Mutating a minibinder against a TetR family regulator

The target is a TetR family transcriptional regulator from Actinomycetes.

Target sequence: MTEEAPGPLVWTLPEPPGRPTTSLSRAGIVRAALAIADTEGAQALTMRRVATAVGASTPMSLYRYVGSKDGLVDLLIDAVYGEIPVPATPSAHWRAGLERLSLDTWAVIRRHLWFGQLWHTRPPVGPNALRYFDFRFALLEPLGRTADELSLLTGAVDGHLFGAALQLAEEQRMRTRVGLLTDEELHAAARPVVEPMLADGRYPAFARWFRGRTGSGPDDPVAWTLACLLDGLTDRLGLPS

Starting binder sequence: SDELDRVLLSLIAEAVQMVRNVKEDLAEEGEEGTEESEEQIDEYIRYAASLLKNRFESHGVDVSDEVLEEIISALLN

Here is the predicted structure of the unmutated complex.
């Protein structure tokens, strides 16, 4: 062979036929893998761990259903897309429709924080992902913009949502690892470092910001910042309000 | 024909890559090289050969599972 062919994506792999003598199925494997990822994080996801969870005697039984660990990740990503509400028809108001879809996406991401860590690692070409993307582009088509302009818009929204997801996931991992689960616990642990800094005078802007914190802010910060992002993109691209 | 030959070689390459992916996963989980994992790889080669046979048949080519297993095994090395 003069050139390596790409390995098959799971979307072209047939599921094994016939009546199962066990409860083993692609859907059952995906459910078990979702549970592991949701409770233990993406780093706990191994083929052996999933095999144990579904009662398979060896991990090899799984490969007939998913092809590889990467194939399993593809199915997990698409299962998360499948949880996002996608209306049958796009609303006439593109911006309200995009905000609603984006916040529904954020709500699903929050239930599966590992999704932000894995989203960039695999092409999202499963049926649920394609239905999501098709609806979003149909929502935006009346704007009369080029595909490249729409990519700027949707890419900025995705970058905002997945960036927020990654930050939240990493913060939760840090708090769990160090045992500082509440803000009170975190603040108490930080005090020995912060108190000398505040007294030092070398960091006056940071000290003023730190002392001025009240915990006040928008009830839904991701929705608030999304609206700010869309205000700027609407202005720059000349989109209707 | 040259066109058919290219298609069949592409299908073989896909089957070989399926097995390589499994071997890579086993290596990443620290299970490479055990008697158990080698038996499992052999079972998976048989499965990959059966899928390859079905695809060969869809292009009008009839080759036994056993020959396809040997081809896949030879190309893994």

All structures and effects on binding described here are computed predictions, not laboratory measurements.

1. In the starting binder, our first reference, loop residue E31 forms a salt bridge with target R48. On binder helix 2, Y47 rests against target R64 and hydrogen-bonds to its backbone, while L51 grazes target L13 and P14. Is the binder predicted to be worse after E31->D/Y47->R/L51->F? Result: Yes, far worse, and the reference stays. No reliable bound arrangement emerges. An arginine beside target R64 may be repelled, but the three effects cannot be separated.

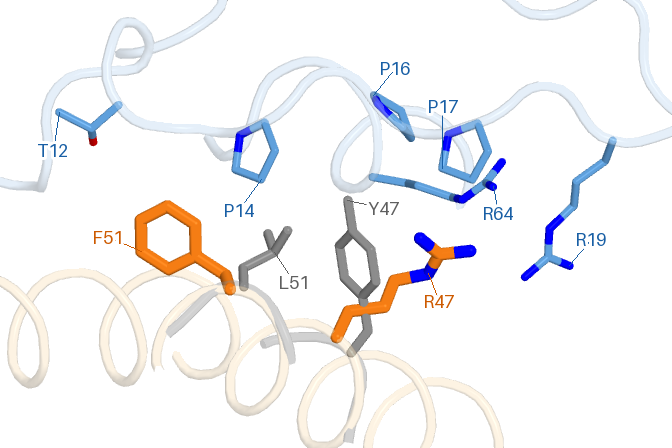
Y47->R/L51->F near target P14, P16 and R64, with old side chains gray, new ones orange and target residues blue. Dashes in these pictures mark polar contacts in a single prediction; some don't hold up in repeat predictions, and the text doesn't count them.

2. Binder A13, on helix 1, brushes target A5, and binder E43, on helix 2, brushes target R64, the partner of binder Y47. Is A13->M/E43->Q/Y47->R predicted to bind more tightly than the reference? Result: No; modelled binding is much weaker, and the mutant is dropped. Its placement is uncertain. Suspicion again falls on Y47->R, though it is not tested alone.

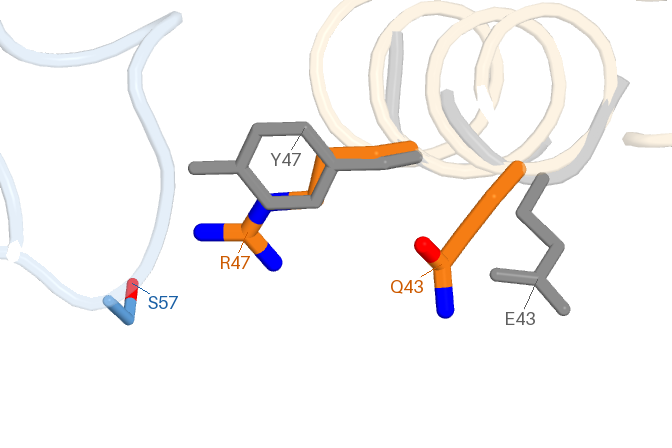
E43->Q/Y47->R near target S57, with the reference overlaid on the mutant.

3. Binder Y47 offers target R64 both a ring and a hydrogen bond. Would Y47->F, which removes the hydroxyl, hurt the binder's grip? Result: No, predicted binding holds steady, and the reference is unchanged. Phenylalanine still lies against target R64, suggesting that the ring matters more than the hydrogen bond.

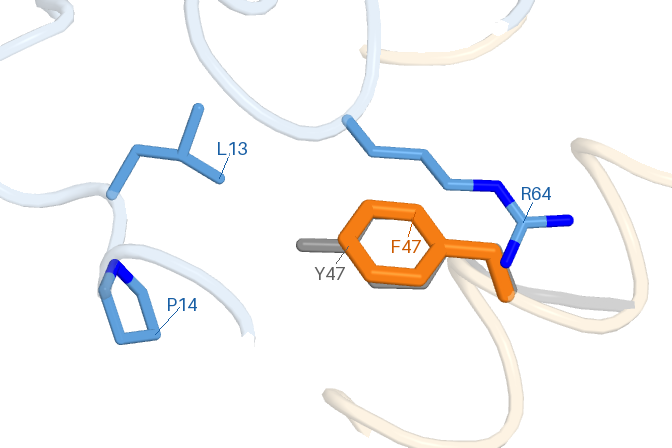
Y47->F beside target L13, P14 and R64.

4. E31->D shortens the binder's loop acid that pairs with target R48. Is this mutant a worse binder than the reference? Result: No, it is predicted to bind about the same, and is not kept. The salt bridge survives, so either acid seems to reach. Binder L26 gains contact with target M60, and binder E29 a backbone hydrogen bond to target R48, without evident benefit.

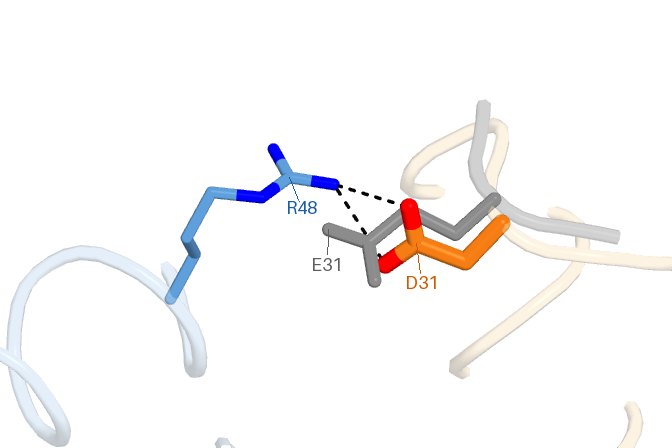
E31->D beside target R48.

5. Binder E28, on helix 1, has no lasting contact with the target. Does E28->D bind more tightly than the reference? Result: No, computed binding is essentially unchanged, and the reference stays. Aspartate finds no partner either, which probably explains the lack of effect.

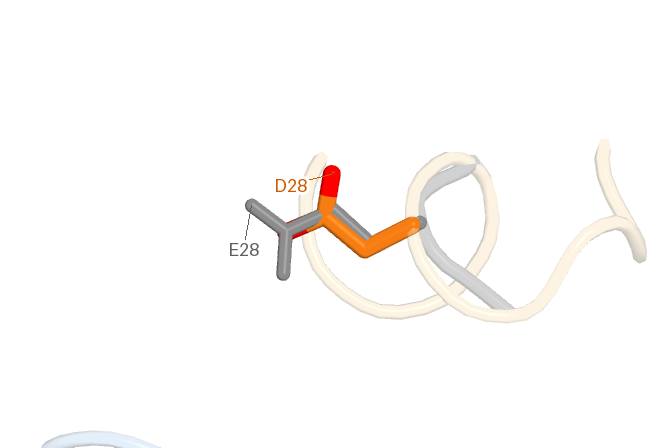
E28->D, with no target residue near enough to draw.

6. Binder A13 lightly meets target A5, binder E31 pairs with target R48, and binder Y44, on helix 2, sits against target M60 and Y63. Would A13->G/E31->K/Y44->L hurt the binder's grip? Result: Yes, it greatly weakens predicted binding and is discarded. The mutant cannot be placed with confidence. Any of the three could contribute: glycine destabilizes helices, lysine would face a like charge, and leucine lacks the aromatic ring.

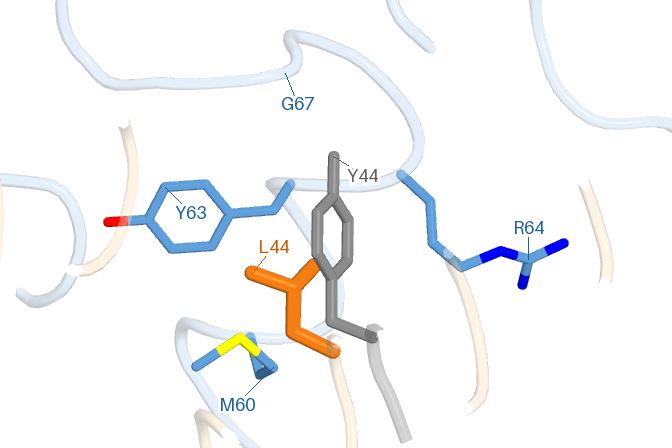
Y44->L among target M60, Y63, R64 and G67.

7. Binder M18, on helix 1, contacts target P8. On binder helix 2, Q40 meets target T58 and M60, and Y44 meets target M60 and Y63. Is the binder worse than the reference after M18->R/Q40->M/Y44->F? Result: No, it is predicted to bind better and becomes the reference. Binder R18 keeps target P8, reaches L13, and hydrogen-bonds to the side chain and backbone of target T12. Binder M40 lies against target P59, M60 and Y63, while binder F44 keeps the tyrosine's partners. Binder E14, D25 and E43 gain contacts with target P8, S68 and M60, respectively. The added hydrogen bonds and a more hydrophobic patch may both help, but no single mutation can be credited.

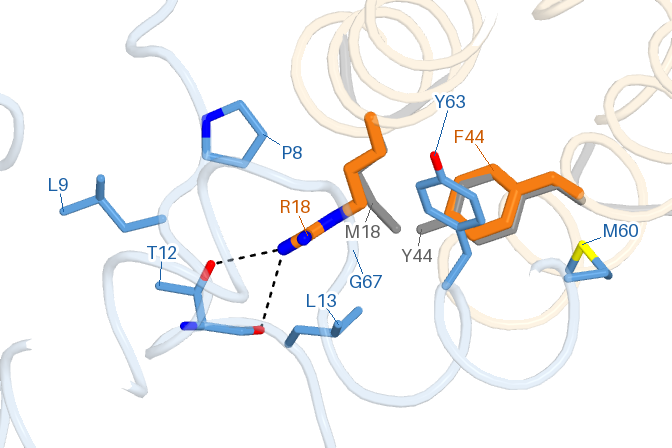
M18->R/Y44->F with target P8, T12, L13, M60 and Y63.

8. Binder E43 now leans on target M60 and forms a salt bridge with target R64. Does E43->L bind more tightly than the reference? Result: No; predicted binding is far weaker, so glutamate stays. No dependable complex is obtained. Leucine might suit a neighboring methionine, but it cannot pair with arginine, so the lost charge is the likely cost.

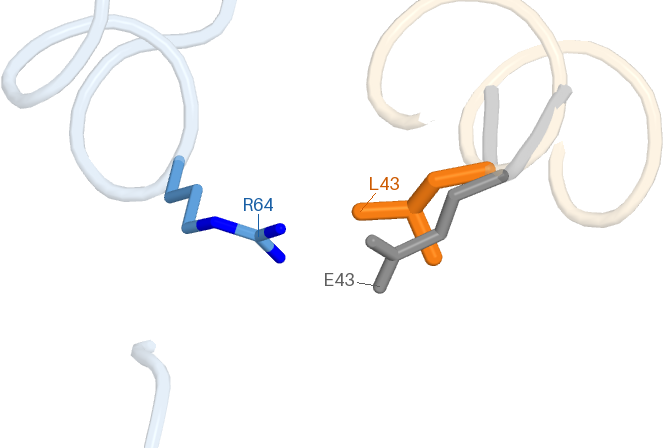
E43->L near target R64, with the reference overlaid on the mutant.

9. Binder Y47 still rests on target R64 and hydrogen-bonds to its backbone. Would Y47->F hurt the grip of the present reference? Result: No, it improves predicted binding and is carried forward. Binder F47 touches target L13 as well as R64. The same mutation was neutral in mutant 3, so its value depends on the surrounding sequence. Perhaps binder R18, which also contacts target L13, helps hold that leucine where a nonpolar ring can meet it.

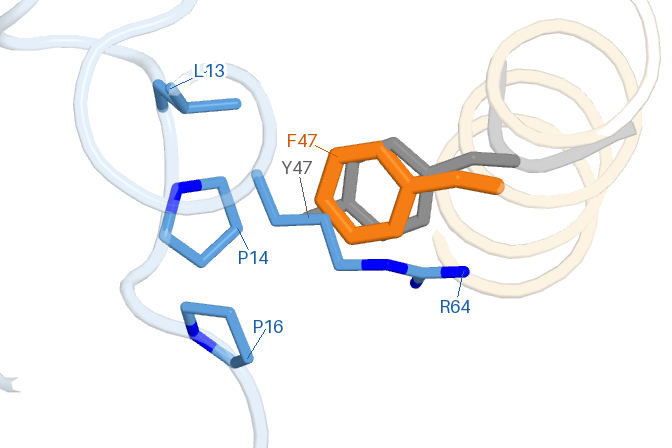
Y47->F with target L13, P14, P16 and R64.

10. On binder helix 1, N21 skims target P8 and S68, and E28 has no regular partner. Binder E31 pairs with target R48. Is the binder worse than the reference after N21->A/E28->D/E31->D? Result: No, it is expected to bind about the same, and the reference stands. Binder A21 still skims target S68, binder D28 stays free, and binder D31 keeps the salt bridge. Apparently nothing important is lost or gained.

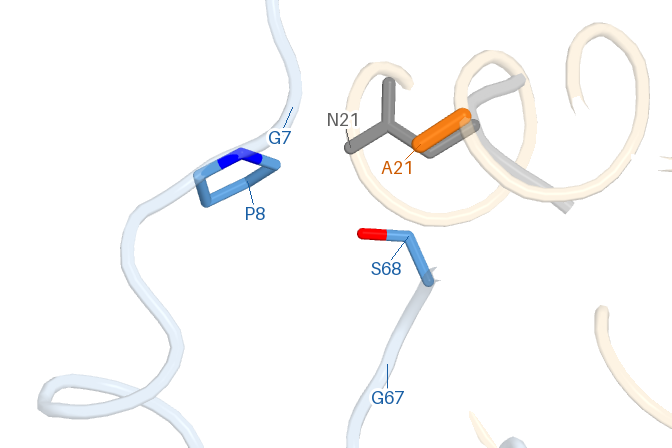
N21->A near target G7, P8, G67 and S68.

11. Binder E29, on helix 1, nestles against target T46 and M47 and hydrogen-bonds to the backbone of target M47 and R48. Does E29->V bind more tightly than the reference? Result: No; computed binding is much weaker, and glutamate is retained. The mutant has no well-defined place on the target. Valine's short, nonpolar side chain cannot accept hydrogen bonds, so it probably removes an anchor.

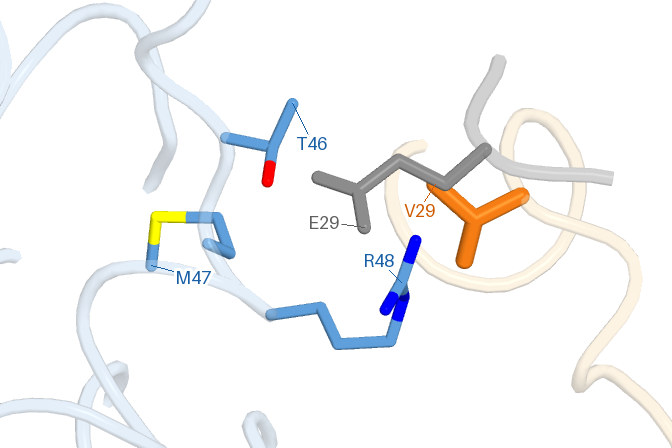
E29->V beside target T46, M47 and R48.

12. Binder E24, on helix 1, makes no persistent target contact. Would E24->Q hurt the binder's grip? Result: No, binding is predicted to hold steady, and the reference is unchanged. Glutamine is equally unengaged, so the charge here seems to matter little by itself.

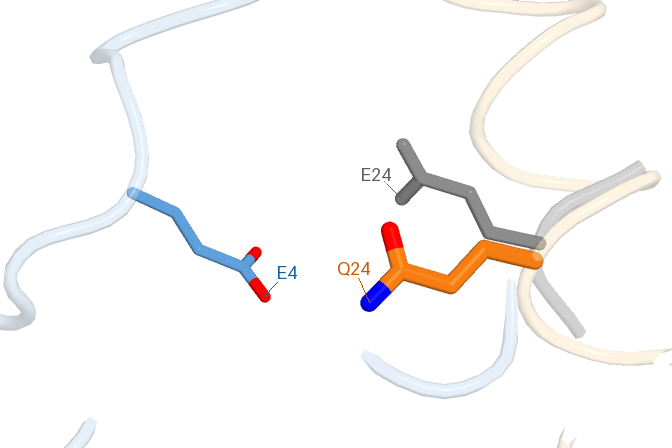
E24->Q near target E4.

13. Binder E29 and E31 together engage target T46, M47 and R48, while binder L51 now rests on target P14. Is the binder predicted to be worse than the reference after E29->H/E31->W/L51->F? Result: Yes, far worse, and the mutant is set aside. Its contacts are too uncertain to read. Replacing both acids with rings plausibly disrupts the hydrogen bonds and salt bridge, though the bulkier residue at binder position 51 may also contribute.

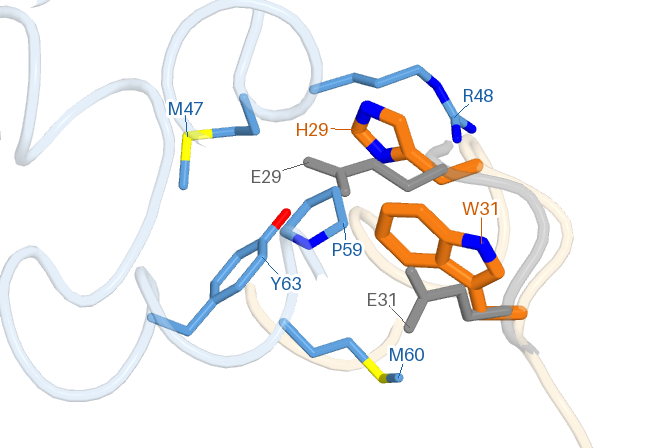
E29->H/E31->W near target M47, R48, P59, M60 and Y63, with the reference overlaid.

14. Binder F44 covers target M60 and Y63, binder F47 meets target L13 and R64, and binder L51 meets target P14. Does F44->Y/F47->R/L51->K bind more tightly than the reference? Result: No; modelled binding is far weaker, and none of these is kept. No trustworthy arrangement appears. Tyrosine was accommodated at position 44 in the starting binder, so the likelier cause is placing positive charges against nonpolar partners and near target R64.

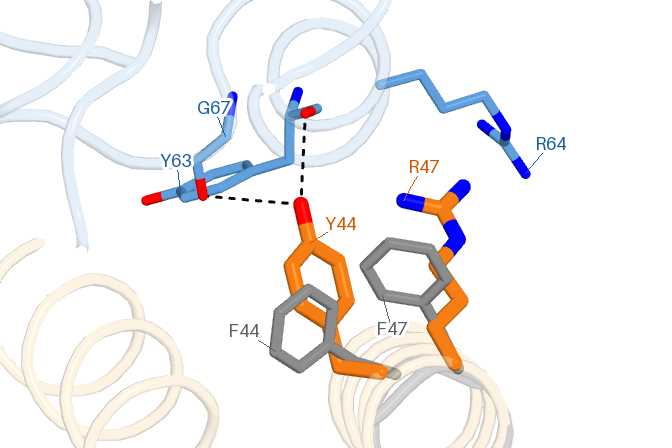
F44->Y/F47->R near target Y63, R64 and G67, with the reference overlaid.

15. F47->I replaces the binder ring that touches target L13 and R64 with a branched aliphatic side chain. Would it hurt the binder's grip? Result: Yes, it sharply weakens predicted binding, so phenylalanine stays. The binder's position becomes uncertain. Hydrophobicity alone appears insufficient; isoleucine probably lacks the reach and flat face that suit an arginine neighbor.

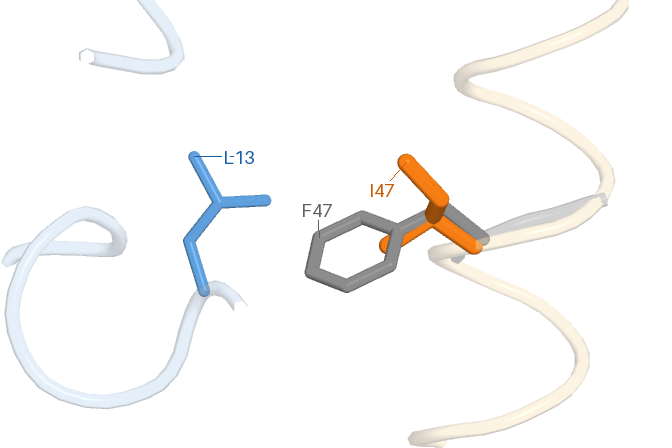
F47->I near target L13, with the reference overlaid on the mutant.

16. On binder helix 1, E24 and E28 have no stable target partners, and L26 only grazes target Y63. Is the binder worse than the reference after E24->Q/L26->I/E28->D? Result: No, it is predicted to bind better and becomes the reference. None of the new residues consistently touches the target, so their contacts do not explain the gain. E24->Q and E28->D were each neutral alone, but L26->I is not isolated, and the combination may be what matters.

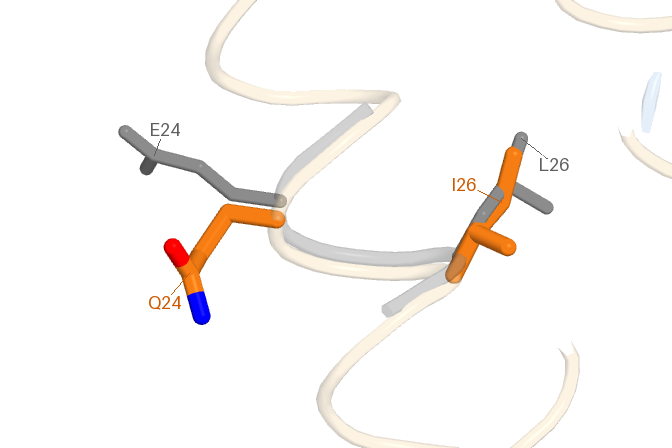
E24->Q/L26->I, with no target residue near enough to draw.

The best design overall is mutant 16, which carries M18->R/E24->Q/L26->I/E28->D/Q40->M/Y44->F/Y47->F and is predicted to bind far better than the start, with a confidently modelled interface.

Final binder sequence: SDELDRVLLSLIAEAVQRVRNVKQDIADEGEEGTEESEEMIDEFIRFAASLLKNRFESHGVDVSDEVLEEIISALLN

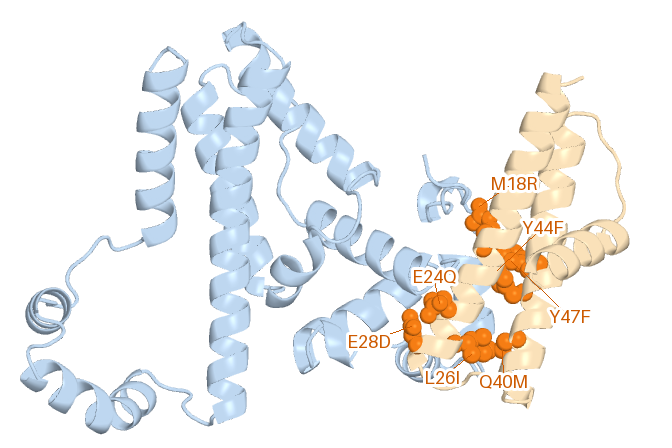
The whole final complex, with the target pale blue, the binder pale orange and side chains that differ from the start as orange spheres.

The predictions favor a binder with acids around a hydrophobic center. Binder E29 hydrogen-bonds to the backbone of target M47 and R48, and binder E43 pairs with target R64. Binder position 31 takes either acid to meet target R48, which binder E36 also engages in the final design. Binder D25, never varied, hydrogen-bonds to target Y63 and the backbone of target K69.

At the center, the favored binder has F44 against target M60 and Y63, supported by its own V22 on target Y63 and its M40 on target P59. Binder R18 links target P8, T12 and L13, although the benefit of binder R18, M40 and F44 is seen only as a set. Binder position 47 calls for an aromatic ring against target L13 and R64, preferably phenylalanine once that set is present, and binder L51 covers target P14.

The predictions argue against valine at binder position 29, leucine at 43 and isoleucine at 47. Less certainly, because the evidence comes from combined mutations, they disfavor positive charge at 31, 47 or 51. Binder positions 21, 24 and 28 tolerate the mild changes tried.